# Substitutions in a minibinder against a Weeksellaceae multiubiquitin

The starting design is a helical minibinder of 84 residues, modelled against a multiubiquitin from Weeksellaceae.

Starting design: MTLRELFIQAIKMVLYLQNGNKVNPDSFTEAELFAFAQEHPEQVARFILISPYKRRKISKEELKEAIKLFREEVEKFEEEEKKQ

Target: MNTIDKNSDMPPLKFLIDGEEFSTTQQYITGRELKDKKNIPYSTTLYLAISRPYEDELIENDSRVNLARPDIEQFFVKKKLEYSINGKDFISYKQFITGNEIRKTGNVPDNHLIYLDNPDDWDDILIGNNDFVDLAREGKEKFISKPKEKNYIIVNGTNHFWDKEYISFEEVISLSGHIMSNPNTAFTVAFENGPLSNPEGVLTNGKSVQVKHKMIFYVTATDKS

This is the structural model for those sequences.
């Protein structure tokens, strides 16, 4: 008994994405179509596993892959992605890693900060514990760690040590020597020399901003009519 | 692709990664995306800063300007939300 009509049917071509099996009747499939199968964002880097000694193949969204090969094509979003932490080499099979994962892998103590080492004239970029770093770039990402330094901030020209990650509107006003509870006074707080993620702006009531060493705050008090 | 479209893609990606790759970020409305960015502006801004396509393709000054524009877009959404 033949339950499959081999003469009129195209047998499905099988492929794997991160070890999960899929099938299609298409001989060619694009990176975009592959990502659709597992609800993978189009910005995520996809690879096709290639036999040694060759490197696995990066699959761009509009690239077509021939599925009618002798072997079952294995795709994955985590390929052997090299990086270093404090000069020691590591491999990730995930495109995106977090600051916490870098900390754990590199055995970086909690009292140290992690930076993406930038060999150009750019400043090193702080990597927060919950930040995501894309390892599927050209080149090898280099991370370094440094002990946390005690920050000071400048409020109306006066230095104040501040070792919390954030500072609130109320906290800045307090450091300026004003009492915020006075209903006859309105305050404006501006800042500059902030982190690259928020280099300058206005801090409003009920809000907080991330602190950077030598961040500058300007507090202006205005008497309400 | 516009800067605003790049901000939207960055927010989508952070949401997707933060939810363990379990949600379809293309199903979120623009309002939902910017509400997330309002709640996590530093995280999204740092993602934009450390993205390889951004860092390798633009100057330091252009990147600083892009971050300011991102923060402004988030504030515009906040102001519109207050108006109901």
């Amino acid at each position: 008994m033949n339950t499959i009509d081999k003469n009129s049917d195209m047998p499905p071509l099988k492929f794997l994405i991160d070890g999960e099996e899929f099938s299609t009747t298409q001989q060619y499939i694009t990176g975009r179509e592959l990502k659709d199968k597992k609800n993978i964002p189009y910005s995520t880097t996809l690879y096709l596993a290639i036999s040694r000694p060759y490197e696995d193949e990066l699959i761009e969204n509009d690239s077509r892959v021939n599925l009618a090969r002798p072997d079952i094509e294995q795709f994955f979003v985590k390929k052997k992605l090299e990086y270093s932490i404090n000069g020691k080499d590591f491999i990730s099979y995930k495109q995106f890693i977090t600051g916490n994962e870098i900390r754990k892998t590199g055995n970086v103590p909690d009292n140290h900060l992690i930076y993406l080492d930038n060999p150009d004239d750019w400043d090193d970029i702080l990597i927060g514990n919950n930040d995501f770093v894309d390892l599927a770039r050209e080149g090898k990402e280099k991370f370094i760690s440094k002990p946390k330094e005690k920050n000071y901030i400048i409020v109306n020209g006066t230095n104040h040590f501040w070792d919390k990650e954030y500072i609130s509107f109320e906290e800045v006003i307090s450091l300026s020597g004003h009492i915020m509870s006075n209903p006859n006074t309105a305050f404006t707080v501006a800042f500059e020399n902030g982190p690259l993620s928020n280099p300058e702006g206005v801090l409003t009531n009920g809000k907080s901003v991330q602190v950077k060493h030598k961040m500058i705050f300007y507090v202006t008090a205005t008497d309400k009519s | 692709m516009t800067l605003r479209e790049l901000f939207i893609q960055a927010i989508k990606m952070v949401l997707y990664l933060q939810n363990g790759n379990k949600v379809n970020p293309d199903s979120f409305t623009e309002a939902e995306l910017f509400a997330f960015a309002q709640e996590h502006p530093e995280q999204v801004a740092r993602f934009i800063l450390i993205s390889p396509y951004k860092r390798r393709k633009i100057s330091k000054e252009e990147l600083k300007e892009a971050i300011k524009l991102f923060r402004e877009e988030v504030e515009k959404f906040e102001e519109e939300e207050k108006k109901q």

The binder's first and third helices cover the target's Phe96 and Phe132, while its third and fifth flank the target loop around Ser197. Nothing is measured in a laboratory: every structure and effect is a computer prediction. Each mutant is compared with the reference, the best design so far, beginning with this one.

## Mutant 1

The binder's Glu42 hydrogen-bonds to target Ser197, and its Leu63 rests on target Trp122. What happens on changing glutamate 42 to isoleucine and leucine 63 to phenylalanine?

Prediction: Predicted affinity falls sharply. The model cannot place the binder reliably, so the cause is unclear.

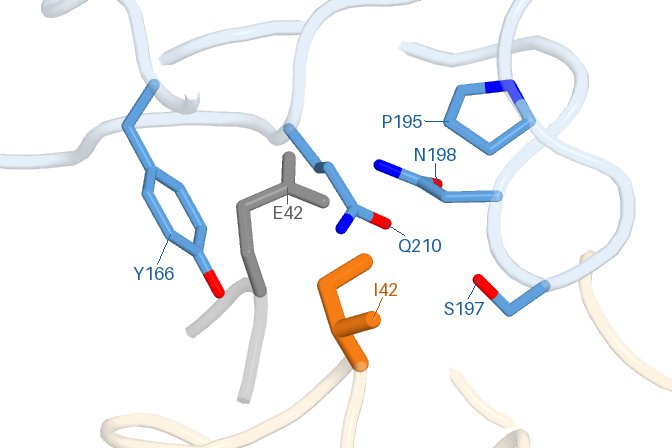
Glutamate 42 to isoleucine near target Ser197 and Gln210, with the old side chain gray, the new orange and target residues blue. In every panel, a dashed line is a polar contact in that particular model; the text follows the consensus of the predictions, so the two can differ.

## Mutant 2

Binder Ile58 grazes target Trp122, while binder Arg71 touches target Asn198 and hydrogen-bonds to the Ser197 backbone. What about isoleucine 58 to phenylalanine with arginine 71 to tryptophan?

Prediction: The predicted effect is positive, and this becomes the reference. The pose shifts, Phe58 makes no lasting contact, and Trp71 keeps both of arginine's interactions. Its flat ring may suit this loop, though either substitution could be responsible.

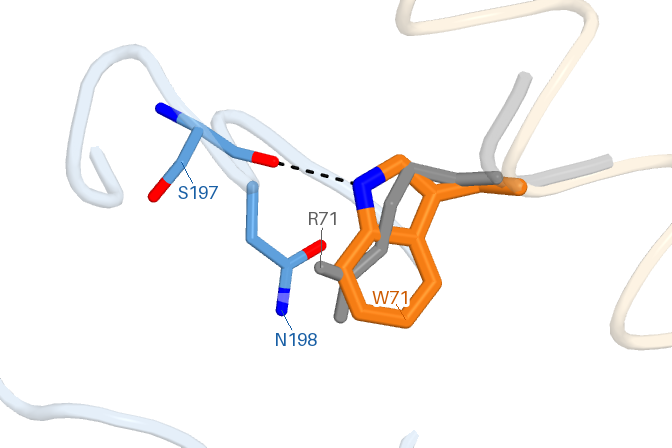
Arginine 71 to tryptophan by target Ser197 and Asn198, with the old binder overlaid on the new pose.

## Mutant 3

Binder Ile50 lies against target Leu116, Ile125 and Ile127; binder Tyr53 has no regular partner. How do isoleucine 50 to threonine and tyrosine 53 to arginine fare?

Prediction: Predicted affinity increases, and both substitutions join the reference. The smaller Thr50 loses target Ile127, and Arg53 approaches the like-charged target Arg137. Neither explains the gain, but the shifted pose restores a salt bridge from binder Lys68 to target Glu200.

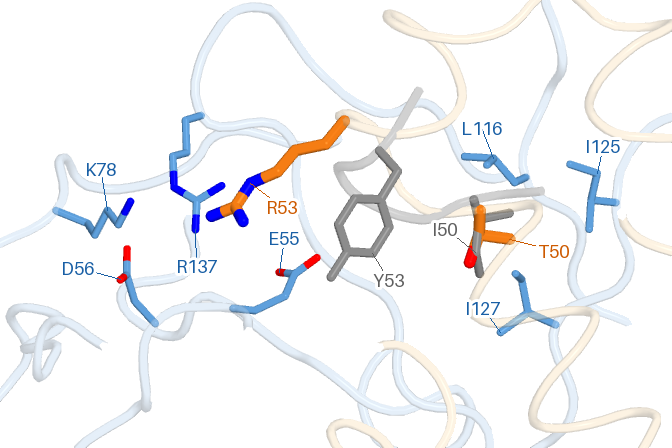
Isoleucine 50 to threonine and tyrosine 53 to arginine, with target Leu116, Ile125, Ile127 and Arg137.

## Mutant 4

Binder Pro52 sits on target Asp134 and Ala136, and binder Arg53 is near target Arg137. What follows from proline 52 to glutamate and arginine 53 to tyrosine?

Prediction: This mutant is less likely to bind, by the model. Tyr53 reaches target Asp120 and Trp122, but Glu52 loses proline's contacts. An acid may be unwelcome near the target's Asp134.

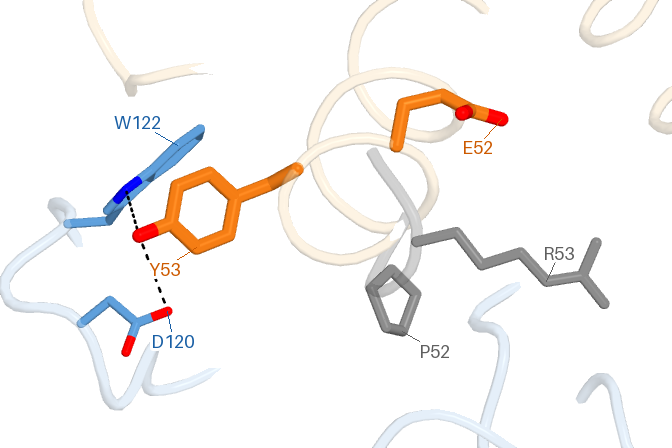
Arginine 53 to tyrosine and proline 52 to glutamate, with target Asp120 and Trp122 and the old binder overlaid.

## Mutant 5

Binder Arg55 forms a salt bridge with target Glu141, whereas binder Glu75 has no steady partner. What do arginine 55 to tyrosine and glutamate 75 to serine do?

Prediction: Predicted affinity is lower. Neither new residue engages the target, and the pose moves. Losing the charge pair is a plausible cause.

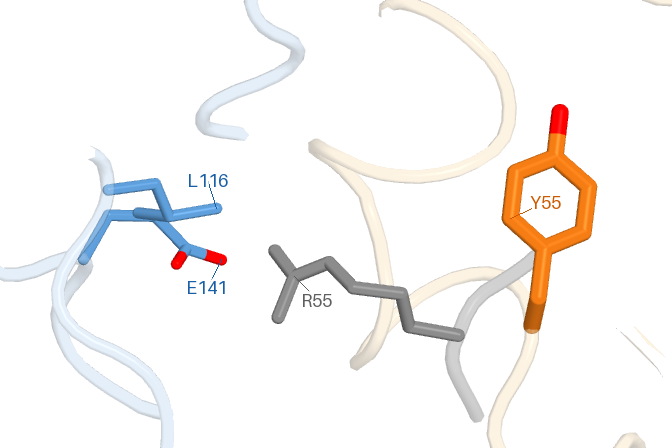
Arginine 55 to tyrosine, with target Leu116 and Glu141.

## Mutant 6

Binder Glu42 now only brushes the target, while binder Arg46 pairs with target Asp131 and hydrogen-bonds to Gln210. What comes of glutamate 42 to aspartate and arginine 46 to methionine?

Prediction: The predicted effect is strongly negative. Asp42 gains a hydrogen bond to target Tyr166. Met46 touches target Ile125 and Asp131 but cannot replace arginine's polar bonds, probably the greater loss.

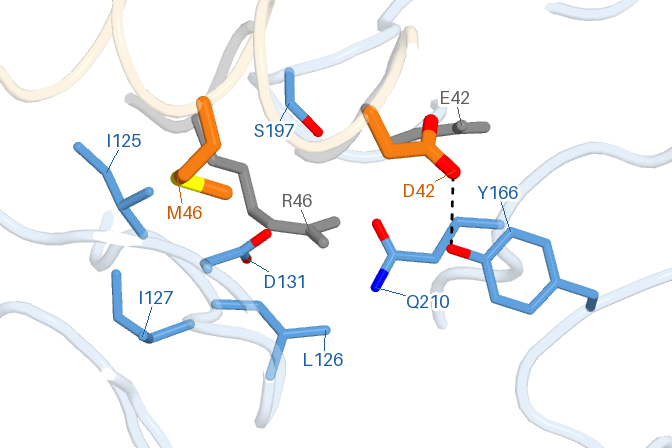
Arginine 46 to methionine and glutamate 42 to aspartate, with target Ile125, Asp131, Tyr166 and Gln210.

## Mutant 7

The binder's Arg53 lies near target Arg137, and its Arg55 pairs with target Glu141. What if we change arginine 53 to asparagine and arginine 55 to glutamate?

Prediction: Predicted affinity decreases. Both positions lose touch with the target. Any relief from repulsion at 53 seems outweighed by reversing the charge that faced target Glu141.

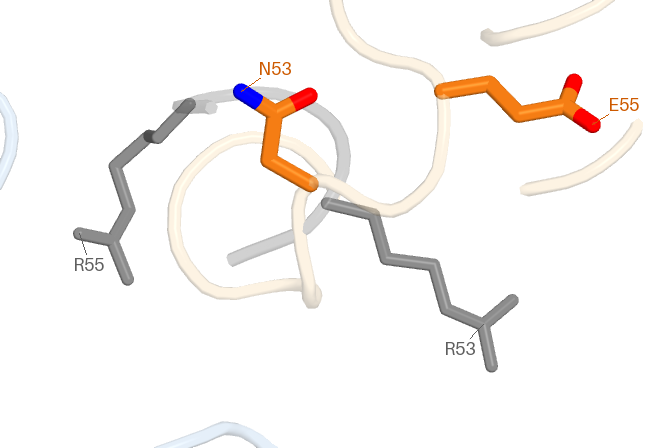
Arginine 53 to asparagine and arginine 55 to glutamate, with the old binder overlaid and no target residue near enough to show.

## Mutant 8

Binder Phe47 nestles against target Phe96 and Phe132, and binder Arg55 pairs with target Glu141. What is the effect of phenylalanine 47 to leucine with arginine 55 to glutamate?

Prediction: Predicted affinity falls steeply. Leu47 only skims the two rings, and the salt bridge disappears. The drop exceeds that of mutant 7, which shares Glu55, suggesting that the aromatic ring matters.

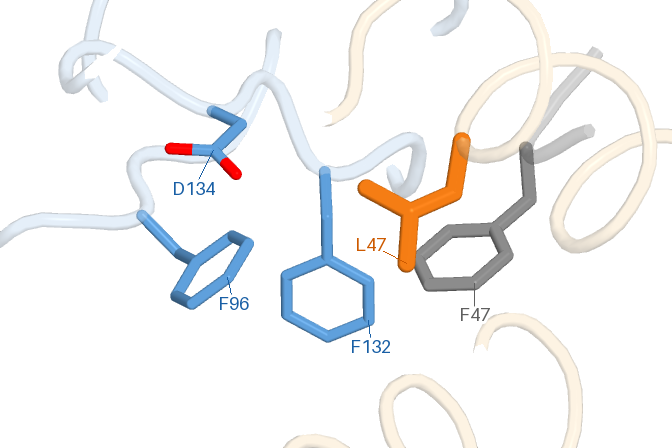
Phenylalanine 47 to leucine, facing target Phe96 and Phe132.

## Mutant 9

Binder Ser51 lightly touches target Glu55 and Asp134, and binder Trp71 holds target Ser197 and Asn198. How about serine 51 to lysine and tryptophan 71 to serine?

Prediction: The mutant is far less likely to bind, by the model. Lys51 merely grazes target Glu60 and Asp134. Ser71 loses the loop, presumably being too short to reach where arginine and tryptophan do.

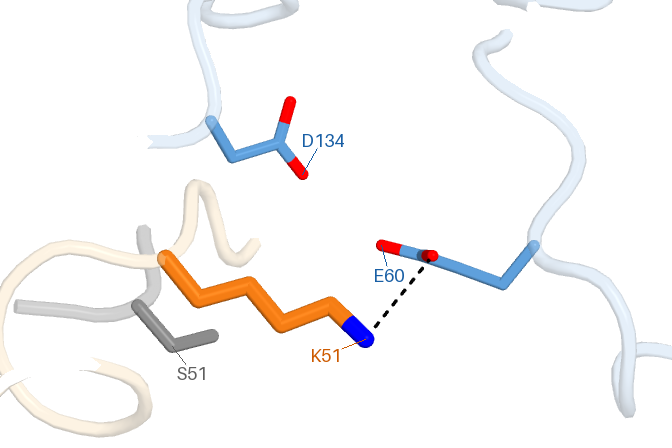
Serine 51 to lysine near target Glu60 and Asp134, with the old binder overlaid.

## Mutant 10

Binder Arg53 neighbours target Arg137, and binder Glu78 forms a salt bridge with target Lys207. Where do arginine 53 to lysine and glutamate 78 to glutamine lead?

Prediction: Predicted affinity is much lower. Neither replacement keeps a contact, and binder Arg46 loses its hydrogen bond as the pose shifts. Neutralising Glu78 may release an anchor, though Lys53 could contribute.

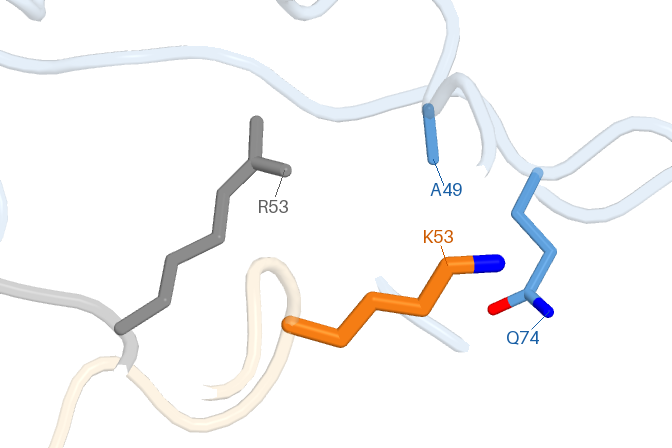
Arginine 53 to lysine, with target Ala49 and Gln74 and the old binder overlaid.

## Mutant 11

Binder Glu42 skims target Tyr166, Val209 and Gln210, and binder Lys60 leans on target Trp122. What results from glutamate 42 to tryptophan and lysine 60 to alanine?

Prediction: The predicted effect is negative. Trp42 packs against those three target residues, and Ala60 still touches target Trp122, so the contacts offer no clear explanation.

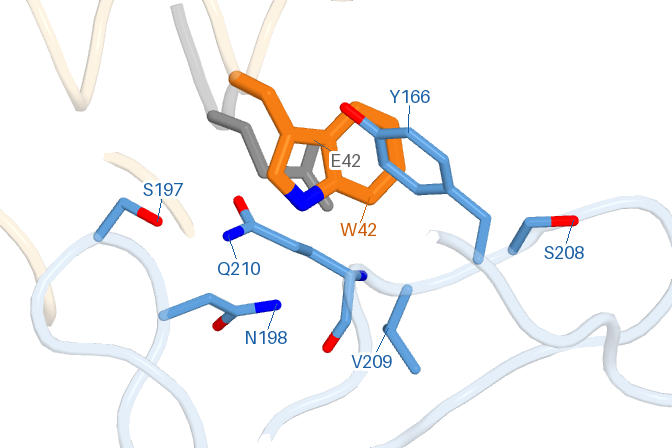
Glutamate 42 to tryptophan, beside target Tyr166, Val209 and Gln210.

## Mutant 12

Binder Tyr16 hydrogen-bonds to the backbone of target Leu58, and binder Phe47 meets target Phe96 and Phe132. What happens with tyrosine 16 to asparagine and phenylalanine 47 to glycine?

Prediction: Predicted affinity decreases greatly. Both positions lose their contacts. Asparagine is probably too short, while glycine leaves a hydrophobic gap and may loosen its helix.

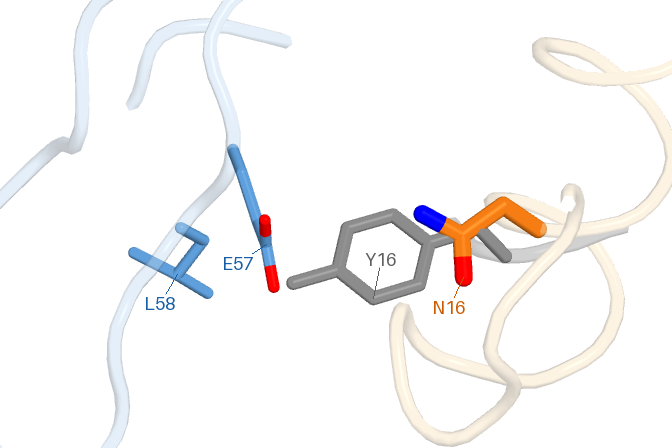
Tyrosine 16 to asparagine, near target Glu57 and Leu58.

## Mutant 13

The binder's Tyr16 bonds to the target's Leu58 backbone, and its Arg55 to target Glu141. How do tyrosine 16 to glutamate and arginine 55 to valine compare?

Prediction: Predicted affinity is far lower. Val55 has no partner, and the binder moves so that Glu16 bonds to the backbone of target Tyr42 and Ser43. The two lost interactions may have helped fix its orientation.

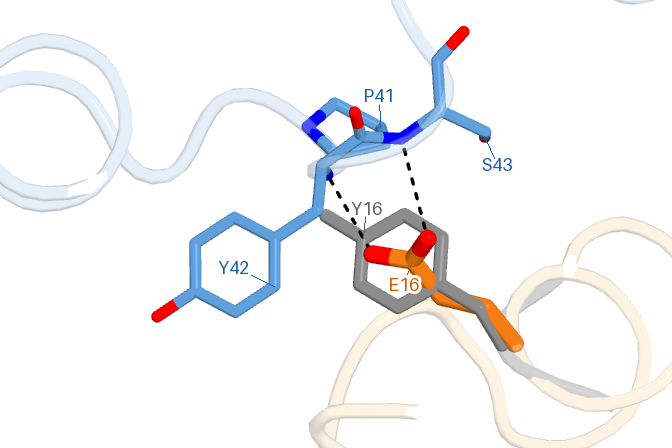
Tyrosine 16 to glutamate by target Pro41, Tyr42 and Ser43, with the old binder overlaid.

## Mutant 14

Binder Asp26, in a loop, makes no stable target contact; binder Arg46 engages target Asp131 and Gln210. What about aspartate 26 to glutamate with arginine 46 to methionine?

Prediction: The model finds binding much less likely. Glu26 stays unengaged, and Met46 again trades polar bonds for contact with target Ile125. Alongside mutant 6, this points to a need for arginine's charged tip.

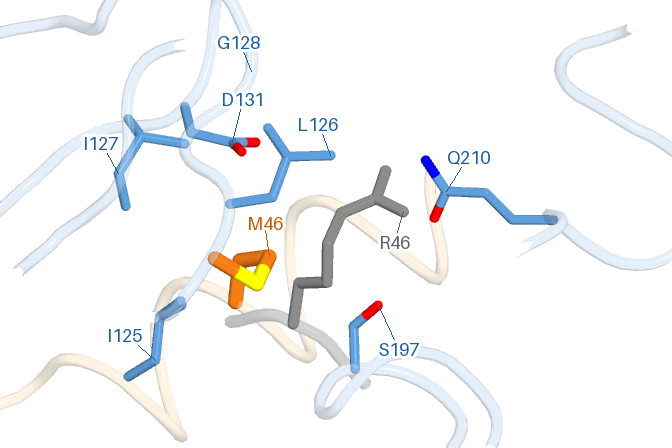
Arginine 46 to methionine, with target Ile125, Asp131 and Gln210.

## Mutant 15

Binder Glu42 makes only glancing contacts, and binder Lys64 lies on target Pro199. What do glutamate 42 to aspartate and lysine 64 to phenylalanine bring?

Prediction: Predicted affinity is essentially unchanged, and the reference stays. Asp42 hydrogen-bonds to target Tyr166 and Phe64 meets target Trp122 and Leu196, but binder Ile67 leaves target Ser197. Gains and losses may cancel.

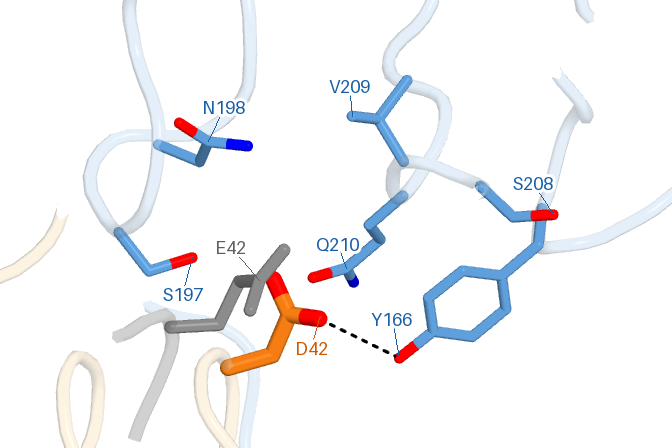
Glutamate 42 to aspartate, near target Tyr166 and Gln210.

## Mutant 16

Binder Gln38 just reaches target Lys207, and binder Phe47 rests on target Phe96 and Phe132. What follows from glutamine 38 to arginine and phenylalanine 47 to leucine?

Prediction: The predicted effect is heavily negative. Arg38 makes no steady contact, while Leu47 still touches both rings. Hydrophobic contact alone may not substitute for aromatic packing, though Arg38 could also be repelled by target Lys207.

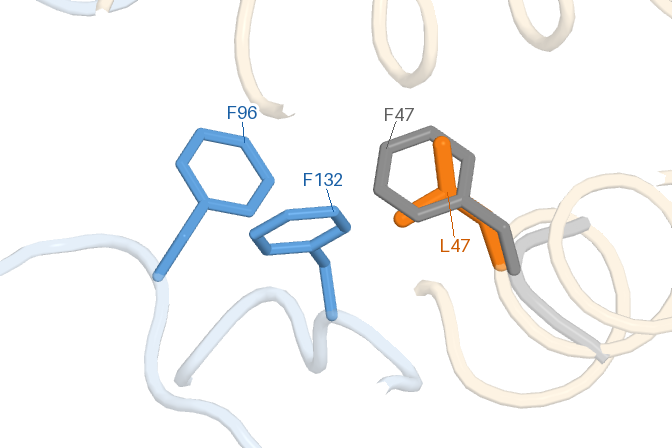
Phenylalanine 47 to leucine, against target Phe96 and Phe132.

## What the target wants

The best design is mutant 3, carrying isoleucine 50 to threonine, tyrosine 53 to arginine, isoleucine 58 to phenylalanine and arginine 71 to tryptophan. Its interface is confidently modelled, and its predicted affinity is far higher than the starting design's.

Final design: MTLRELFIQAIKMVLYLQNGNKVNPDSFTEAELFAFAQEHPEQVARFILTSPRKRRKFSKEELKEAIKLFWEEVEKFEEEEKKQ

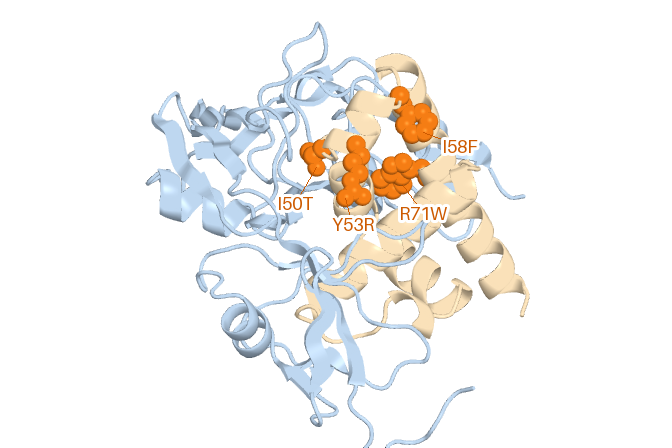
The final complex, with the target pale blue, the binder pale orange and the changed side chains as orange spheres.

Substitutions come in pairs, so each position's role is inferred. The predictions favor an aromatic binder residue at 47, supported by Met13 and Leu17, over the target's Phe96 and Phe132. They also favor a large side chain such as binder Trp71 on the target's Ser197 loop, and binder Tyr16 reaching the target's Leu58 backbone.

Around these, they favor matched charges: binder Arg46 with target Asp131, binder Arg55 with target Glu141, and binder Glu78 with target Lys207. Binder Thr50 and Arg53 arrive together with a predicted gain that remains unexplained. The changes to avoid, by the model, are shrinking binder positions 16, 47 or 71 and removing those paired charges; added bulk at 42 or 64 shows no benefit in the pairs tried.